The target is PTS sugar transporter subunit IIA from Symbiobacterium.

Target sequence: MSIQDLISPETVTLDLKARTPEEAMAELGSLLVKSGAVTDLPTYLQAVKAREALGTTAVGFGVAIPHGKSGAVSRAAVAFGRSRGTVQWESLDGEPVRMVFLIAAPDGAHDLHLKALSQLARLLMHEEVRTKLLAAENPVDVVNALR

Starting minibinder sequence: MTEEEADRLVEEIVKEVKREIDEADDPEEVLDLIDRYIDRIEEYDKSNPSLYKKMDQQLVPIEFYMMLVIERKKRRRRRRQ

Backbone model:
Amino acid sequence: MSIQDLISPETVTLDLKARTPEEAMAELGSLLVKSGAVTDLPTYLQAVKAREALGTTAVGFGVAIPHGKSGAVSRAAVAFGRSRGTVQWESLDGEPVRMVFLIAAPDGAHDLHLKALSQLARLLMHEEVRTKLLAAENPVDVVNALR
Amino acid sequence: MTEEEADRLVEEIVKEVKREIDEADDPEEVLDLIDRYIDRIEEYDKSNPSLYKKMDQQLVPIEFYMMLVIERKKRRRRRRQ
């Protein structure tokens, strides 16, 4: 399983409207509902908020990776959002968040959850990947940058 | 084990992982360290949920530390050119 199997153009927005972490989770979670990956948004968001409360997922370099496992998730999936401005998210390096990856996994699919986090970290450690994501003009560009 | 014992163990593990990241010669070595940390989290999933949870909480901070160290090493290489 690779990250490109979890994200598609329909779960990508280049016009993320959110100004707060909760707003970002809800906006991106709605894309996962539309794709069919999330079947009960309030239940799923409760899991994501509970994880965020344990410590920020704004990993640094303008990126946040909110995540949660829930019975409200039917299949593992990722939504991506890029803000035209910034999201007010307390980050590990003090930089404002521009890009958000929301990671969803079914209850019991723990290996998939950790693998998605690891694969994103491997990609995002490269400045070139982050630059491609910031320069993306359409959702397909985003998917291609993560290959 | 108690919550306090789990906290201390996780602090020790995280400290060691960060030291290994600092000492690593190249990015691939750092990625291997993260994979090993994830393998340890997976071992605890069934056997020790408290340790699992606490190690999972530290995954994002460790990933940030990795990215920071890799960026610093890239800047040093550019200066030498």

All structures and binding effects here are computed predictions, and experiments might show something different.

The first design, E42→I + V60→E, is predicted to impair binding severely. In the parent sequence, the best binder so far, E42 touches target L114 and V60 rests against target T57, V59 and I65. The mutant cannot be placed reliably. Burying a carboxylate among those largely nonpolar groups is a plausible cause, though neither mutation is tested alone.

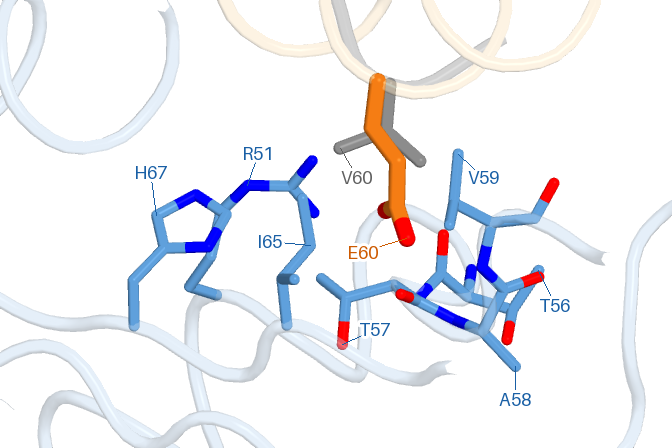
V60→E laid onto the parent's pose, with the old side chain gray, the new one orange and target residues, including T57, V59 and I65, blue. Throughout, dashed lines are the polar contacts of just the one model drawn; a bond that most other predictions lack is treated as absent in the text.

With D56→G + Q57→L + E71→Y + K74→R, predicted binding falls sharply, and no dependable complex emerges. Leucine cannot make Q57's hydrogen bond to the backbone of target L54, and tyrosine cannot reproduce E71's salt bridge to target R130. Binder D56 and K74 only graze the target, although glycine could loosen helix 3.

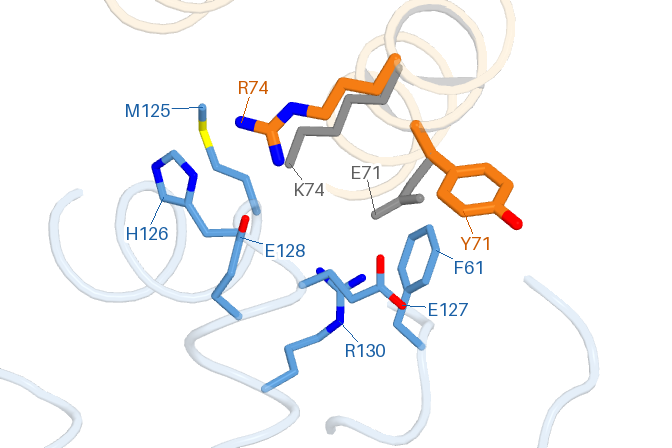
E71→Y + K74→R overlaid on the parent's pose, near target F61, E127 and R130.

D35→M + Y52→V is predicted to impair binding greatly. In binder helix 2, D35 forms a hydrogen bond with target S118 and a salt bridge with target R122. In helix 3, Y52 hydrogen-bonds to target K69 and H110. Neither new side chain can supply these polar interactions, which may explain why the mutant's placement is uncertain.

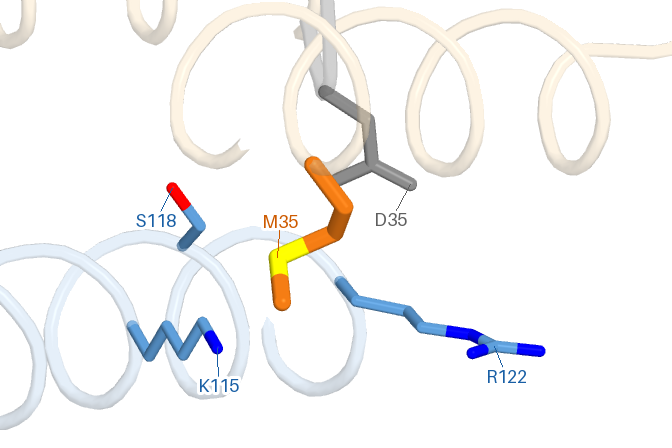
D35→M beside target K115, S118 and R122.

L31→R + E42→Y leaves predicted binding about the same and is not kept. Binder position 31 gives up its contact with target M125 and brings a positive charge close to target R122. Meanwhile, Y42 lies against target D111, removing a pairing of two acids. Relieving one repulsion while creating another may amount to an even trade.

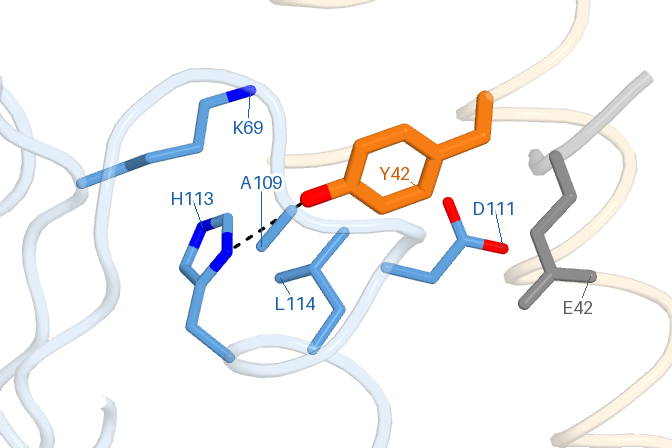
E42→Y with target D111, H113 and L114.

E71→K + K74→W is predicted to impair binding. The parent's E71 touches target F61 and pairs with target R130, whereas K74 sits at the fringe. There is no trustworthy structure for the mutant, but reversing the charge at 71 would be expected to turn an attraction into a repulsion.

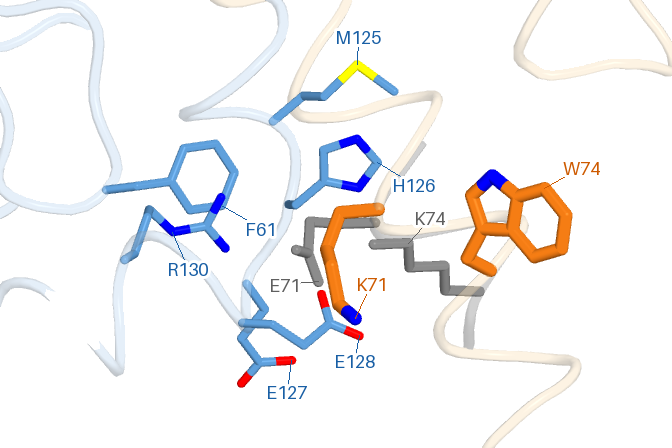
E71→K + K74→W superimposed on the parent's pose, with target F61, M125, E127 and R130.

For Q57→S + F64→I, the prediction is much weaker binding. Binder Q57 reaches the backbone of target L54, and the F64 ring spreads across target V59, G60, F61, L92 and D93. Both replacements are smaller and less favorable in a helix, but without a reliable complex the cause remains open.

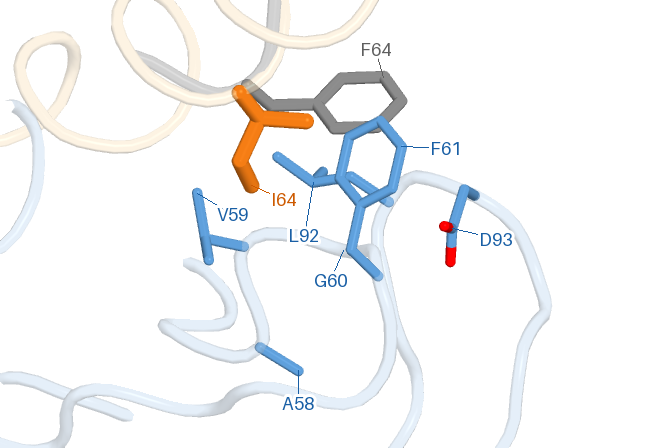
F64→I laid onto the parent's pose, near target V59, F61 and L92.

M66→Q + E71→Q has little predicted effect, so the starting sequence remains the parent. Binder Q66 keeps target M125 but loses A121, and Q71 keeps target F61 without the salt bridge to R130. Binder D56 gains a hydrogen bond to target H67. The bridge thus appears dispensable in this setting.

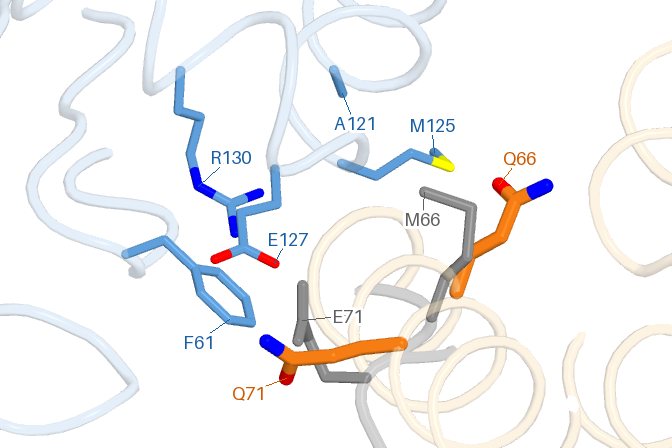
M66→Q + E71→Q with target F61, A121, M125 and R130.

V60→Y + P61→M is predicted to impair binding heavily, leaving no well-defined complex. Binder P61 only brushes target L92, while V60 fits against target T57, V59 and I65. An aromatic ring may be too large for that space, although replacing proline could also reshape helix 3.

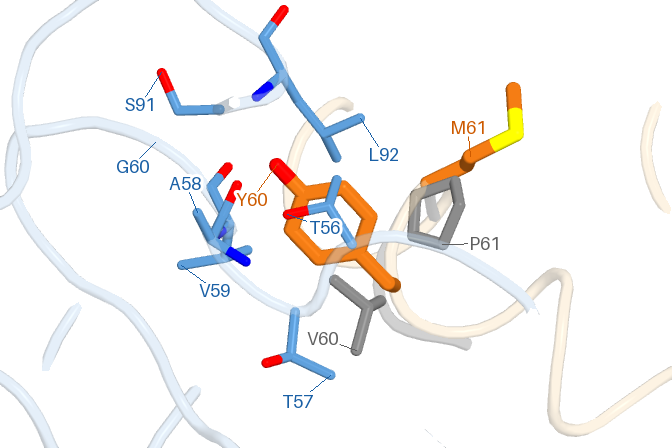
V60→Y + P61→M overlaid on the parent's pose, beside target T57, V59 and L92.

E42→M + N48→S is predicted to improve binding, and this design becomes the parent sequence. Binder M42 retains the contact with target L114 and adds target H110 and D111. A flexible, neutral chain probably suits this spot better than a glutamate facing an aspartate. Binder loop residue 48 makes no lasting contact in either form, though an indirect contribution is possible.

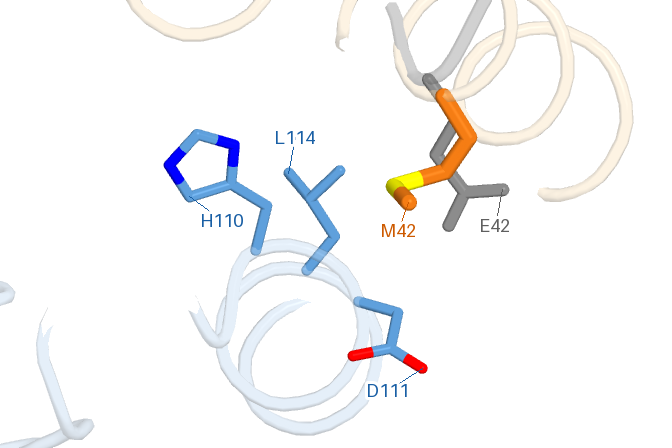
E42→M next to target H110, D111 and L114.

Q57→E + V60→K + M67→E + L68→I brings a large predicted loss of binding, and the binder's position becomes uncertain. Charges replace both V60, which meets target T57, V59 and I65, and M67, which meets target F61, L124 and M125. These mostly hydrophobic patches probably offer little compensation for stripping water from charged groups.

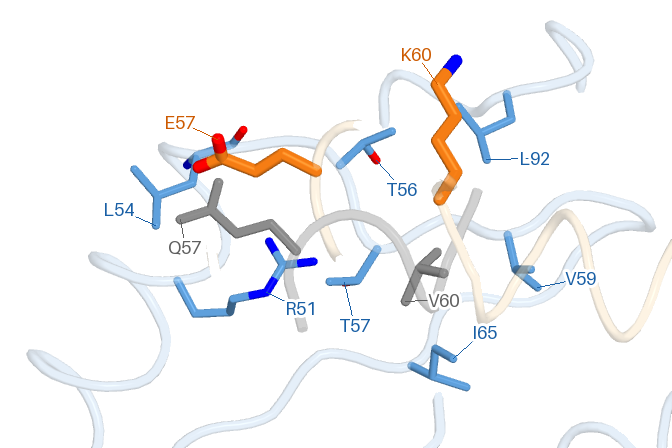
V60→K + Q57→E placed on the parent's pose, with target L54, T57, V59 and I65.

V60→Y + M66→V is predicted to impair binding markedly. Binder Y60 gains a hydrogen bond to the backbone of target T57 but loses target I65, and V66 no longer reaches target A121 or M125. Binder L59 also separates from target L117. The new hydrogen bond seems unable to repay the disrupted packing.

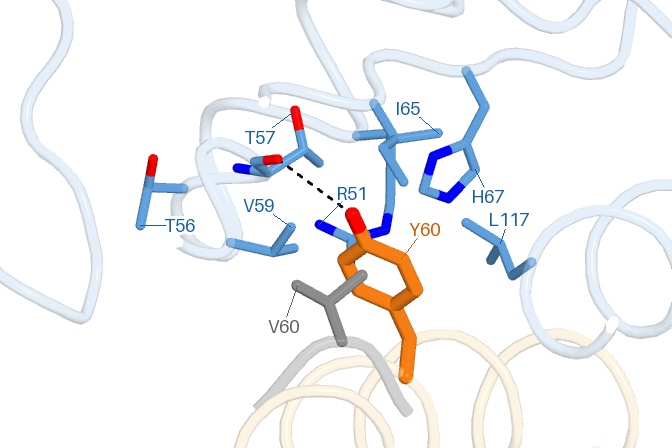
V60→Y among target T57, V59, I65 and L117.

Predicted binding weakens with L31→F + E63→Q + F64→I + M66→F. Binder I64 retains only target V59 and L92 from the ring's broad footprint, F66 loses target A121, and the unchanged V60 slips off target V59 and I65. These losses may outweigh a new hydrogen bond from the F31 backbone to target R122. Binder Q63 still touches target A121.

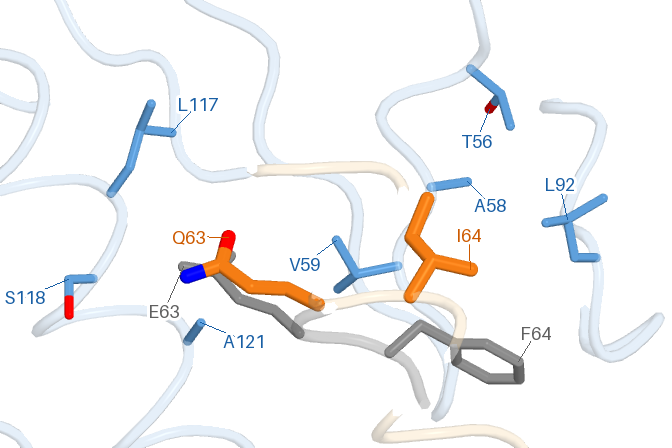
F64→I + E63→Q with target V59, L92, L117 and A121.

L31→R + D45→Q + E63→Q + R78→F is predicted to leave binding essentially unchanged and is set aside. Binder R31 largely loses leucine's contacts with target R122 and M125, Q45 preserves the hydrogen bond to target H110, and Q63 adds target V59. The salt bridge to target E127 passes from binder R78 to K74, so gains and losses may cancel.

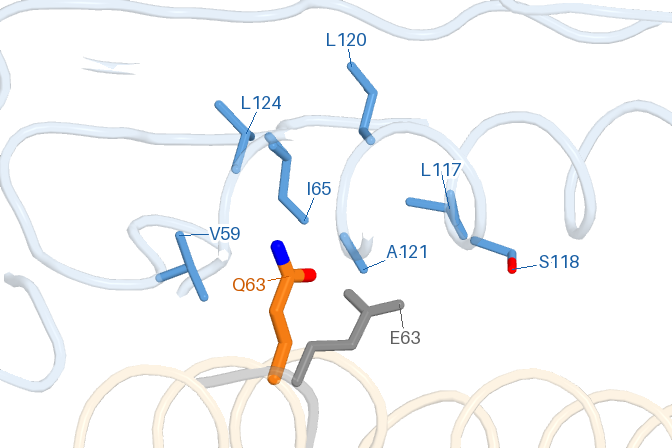
E63→Q near target V59, L117 and A121.

M67→L + I70→F is predicted to improve binding, and both mutations are carried forward. Binder L67 keeps target F61 and M125 while exchanging L124 for A121, and F70 loses isoleucine's contact with target M125. The whole binder shifts, allowing its E28 to pair with target R122 as its I41 and M42 leave target L114. The benefit may come from this repositioning, since the local contacts do not explain it.

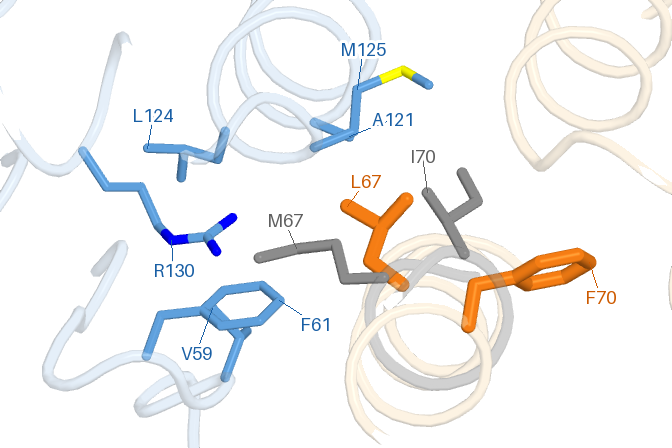
M67→L + I70→F with target F61, A121, L124 and M125.

K46→R + F64→A makes no appreciable difference to predicted binding, and the parent stays. Binder residue 46 is peripheral. In the shifted parent, F64 contacts target V59, I65, L117, L120 and A121, whereas alanine reaches just target V59 and L92. The binder moves again, returning I41 and M42 to target L114. A large side chain can apparently be spared when packing recovers elsewhere.

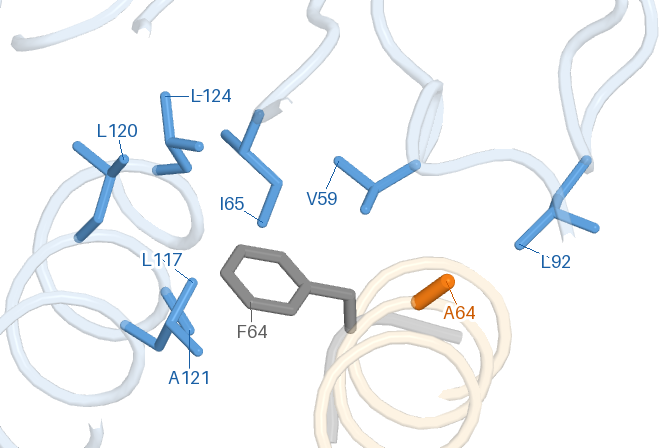
F64→A amid target V59, I65, L92 and L117.

With S47→K + Q57→R + V60→I + F64→G, binding is predicted to improve, giving a new parent sequence. Binder V60 touches only target L117 in the previous pose, while I60 also reaches target T57 and V59. G64 makes almost no contact, R57 stays on target L54, and K47 has no steady partner. The pose shifts, restoring binder I38 to target S118 and binder I41 to target L114. Removing the ring may let the slightly larger residue at 60 settle in, but the contributions cannot be separated.

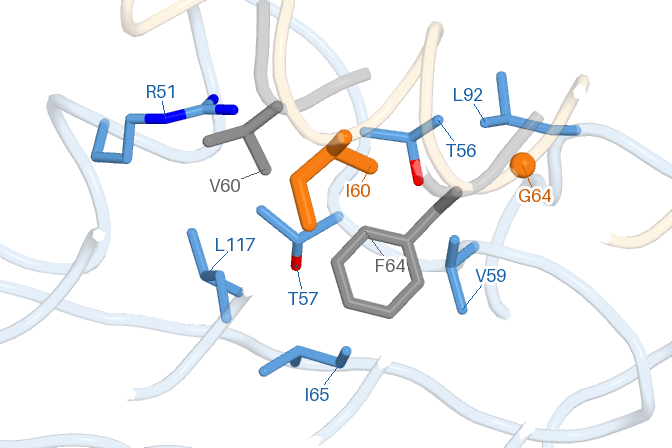
V60→I + F64→G with target T57, V59, L92 and L117.

I41→A + L67→M is roughly neutral for predicted binding and is not retained. Either side chain at binder position 67 covers target V59, F61, L124 and M125. Alanine at 41 nearly lets go of target L114, but binder M42 picks up that contact, perhaps compensating.

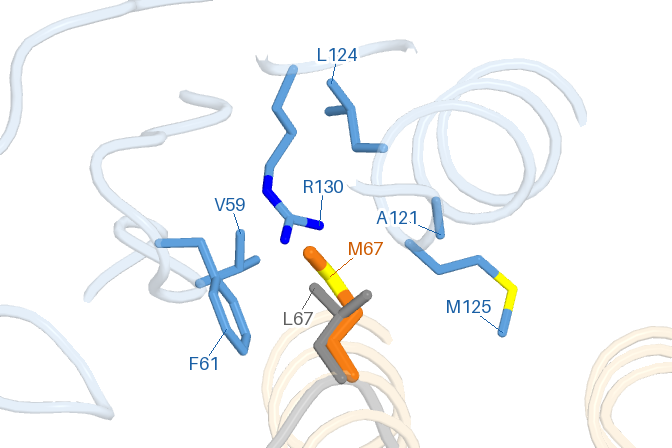
L67→M against target V59, F61, L124 and M125.

L31→M + F70→I is predicted to improve binding, and the pair enters the parent sequence. Binder M31 touches target R122 and M125 as leucine does, and the restored I70 touches target M125 as phenylalanine does in the parent. Binder M66 and L67 each shed some packing, so the contacts leave the gain unexplained. Notice that a mutation accepted in a group, like F70, need not be worth keeping.

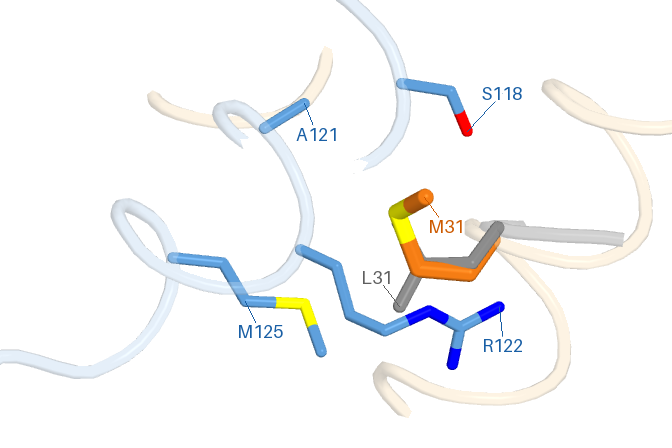
L31→M beside target A121, R122 and M125.

I38→P + I60→M + L67→I + E71→M is predicted to impair binding drastically, with no credible bound arrangement. Proline probably disturbs helix 2 where I38 meets target L114 and S118. The mutations at binder 60 and 67 alter the shapes facing target V59 and its neighbors, and M71 cannot form a salt bridge with target R130. Any of these could contribute.

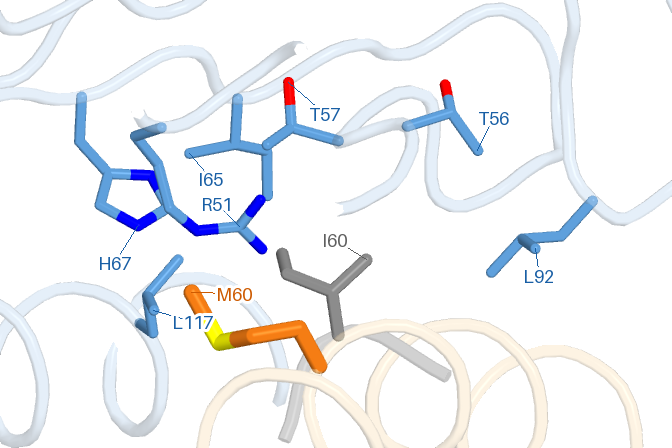
I60→M laid onto the parent's pose, near target T57, I65 and L117.

The best design overall is the one produced by L31→M + F70→I. Relative to the start, it carries L31→M + E42→M + S47→K + N48→S + Q57→R + V60→I + F64→G + M67→L. Its predicted binding is far better, and its interface is modelled with confidence.

Final sequence: MTEEEADRLVEEIVKEVKREIDEADDPEEVMDLIDRYIDRIMEYDKKSPSLYKKMDRQLIPIEGYMLLVIERKKRRRRRRQ

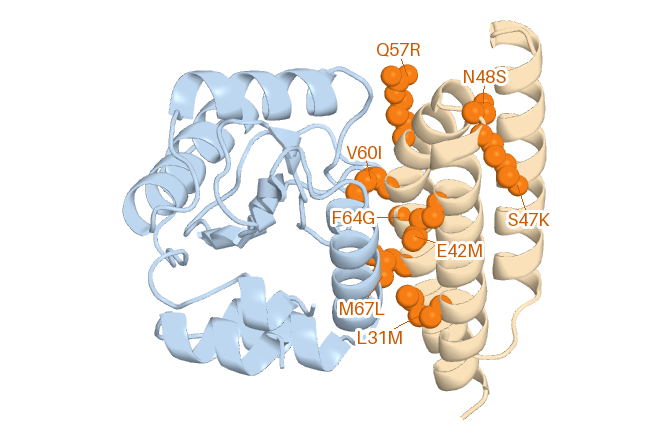
The final complex, with the target pale blue, the binder pale orange and side chains that differ from the start as orange spheres.

Against this target, the predictions favor a hydrophobic face on binder helix 3. Position 60 suits a compact branched side chain, isoleucine or valine, against target T57, V59, I65 and L117. Position 67 suits leucine or methionine over target F61 and M125, supported by binder L59 on target L114 and L117 and binder I70 on target M125. Position 64 can be very small, at least in the later backgrounds.

On binder helix 2, the favored design has methionine at 31 against target R122 and M125, isoleucines at 38 and 41 against target L114, and neutral methionine at 42 beside target D111. Polar contacts complete the interface: binder E28 and D35 with target R122, binder D45 and Y52 with target H110, and binder D56 with target H113. Binder E71 pairs with target R130, though glutamine appears tolerable there.

The predictions disfavor designs with a charge or an aromatic ring at binder position 60, an acid at 67, lysine at 71, proline at 38, or nonpolar replacements of both D35 and Y52. Because every mutation is tested alongside others, each of these preferences is an inference from combinations.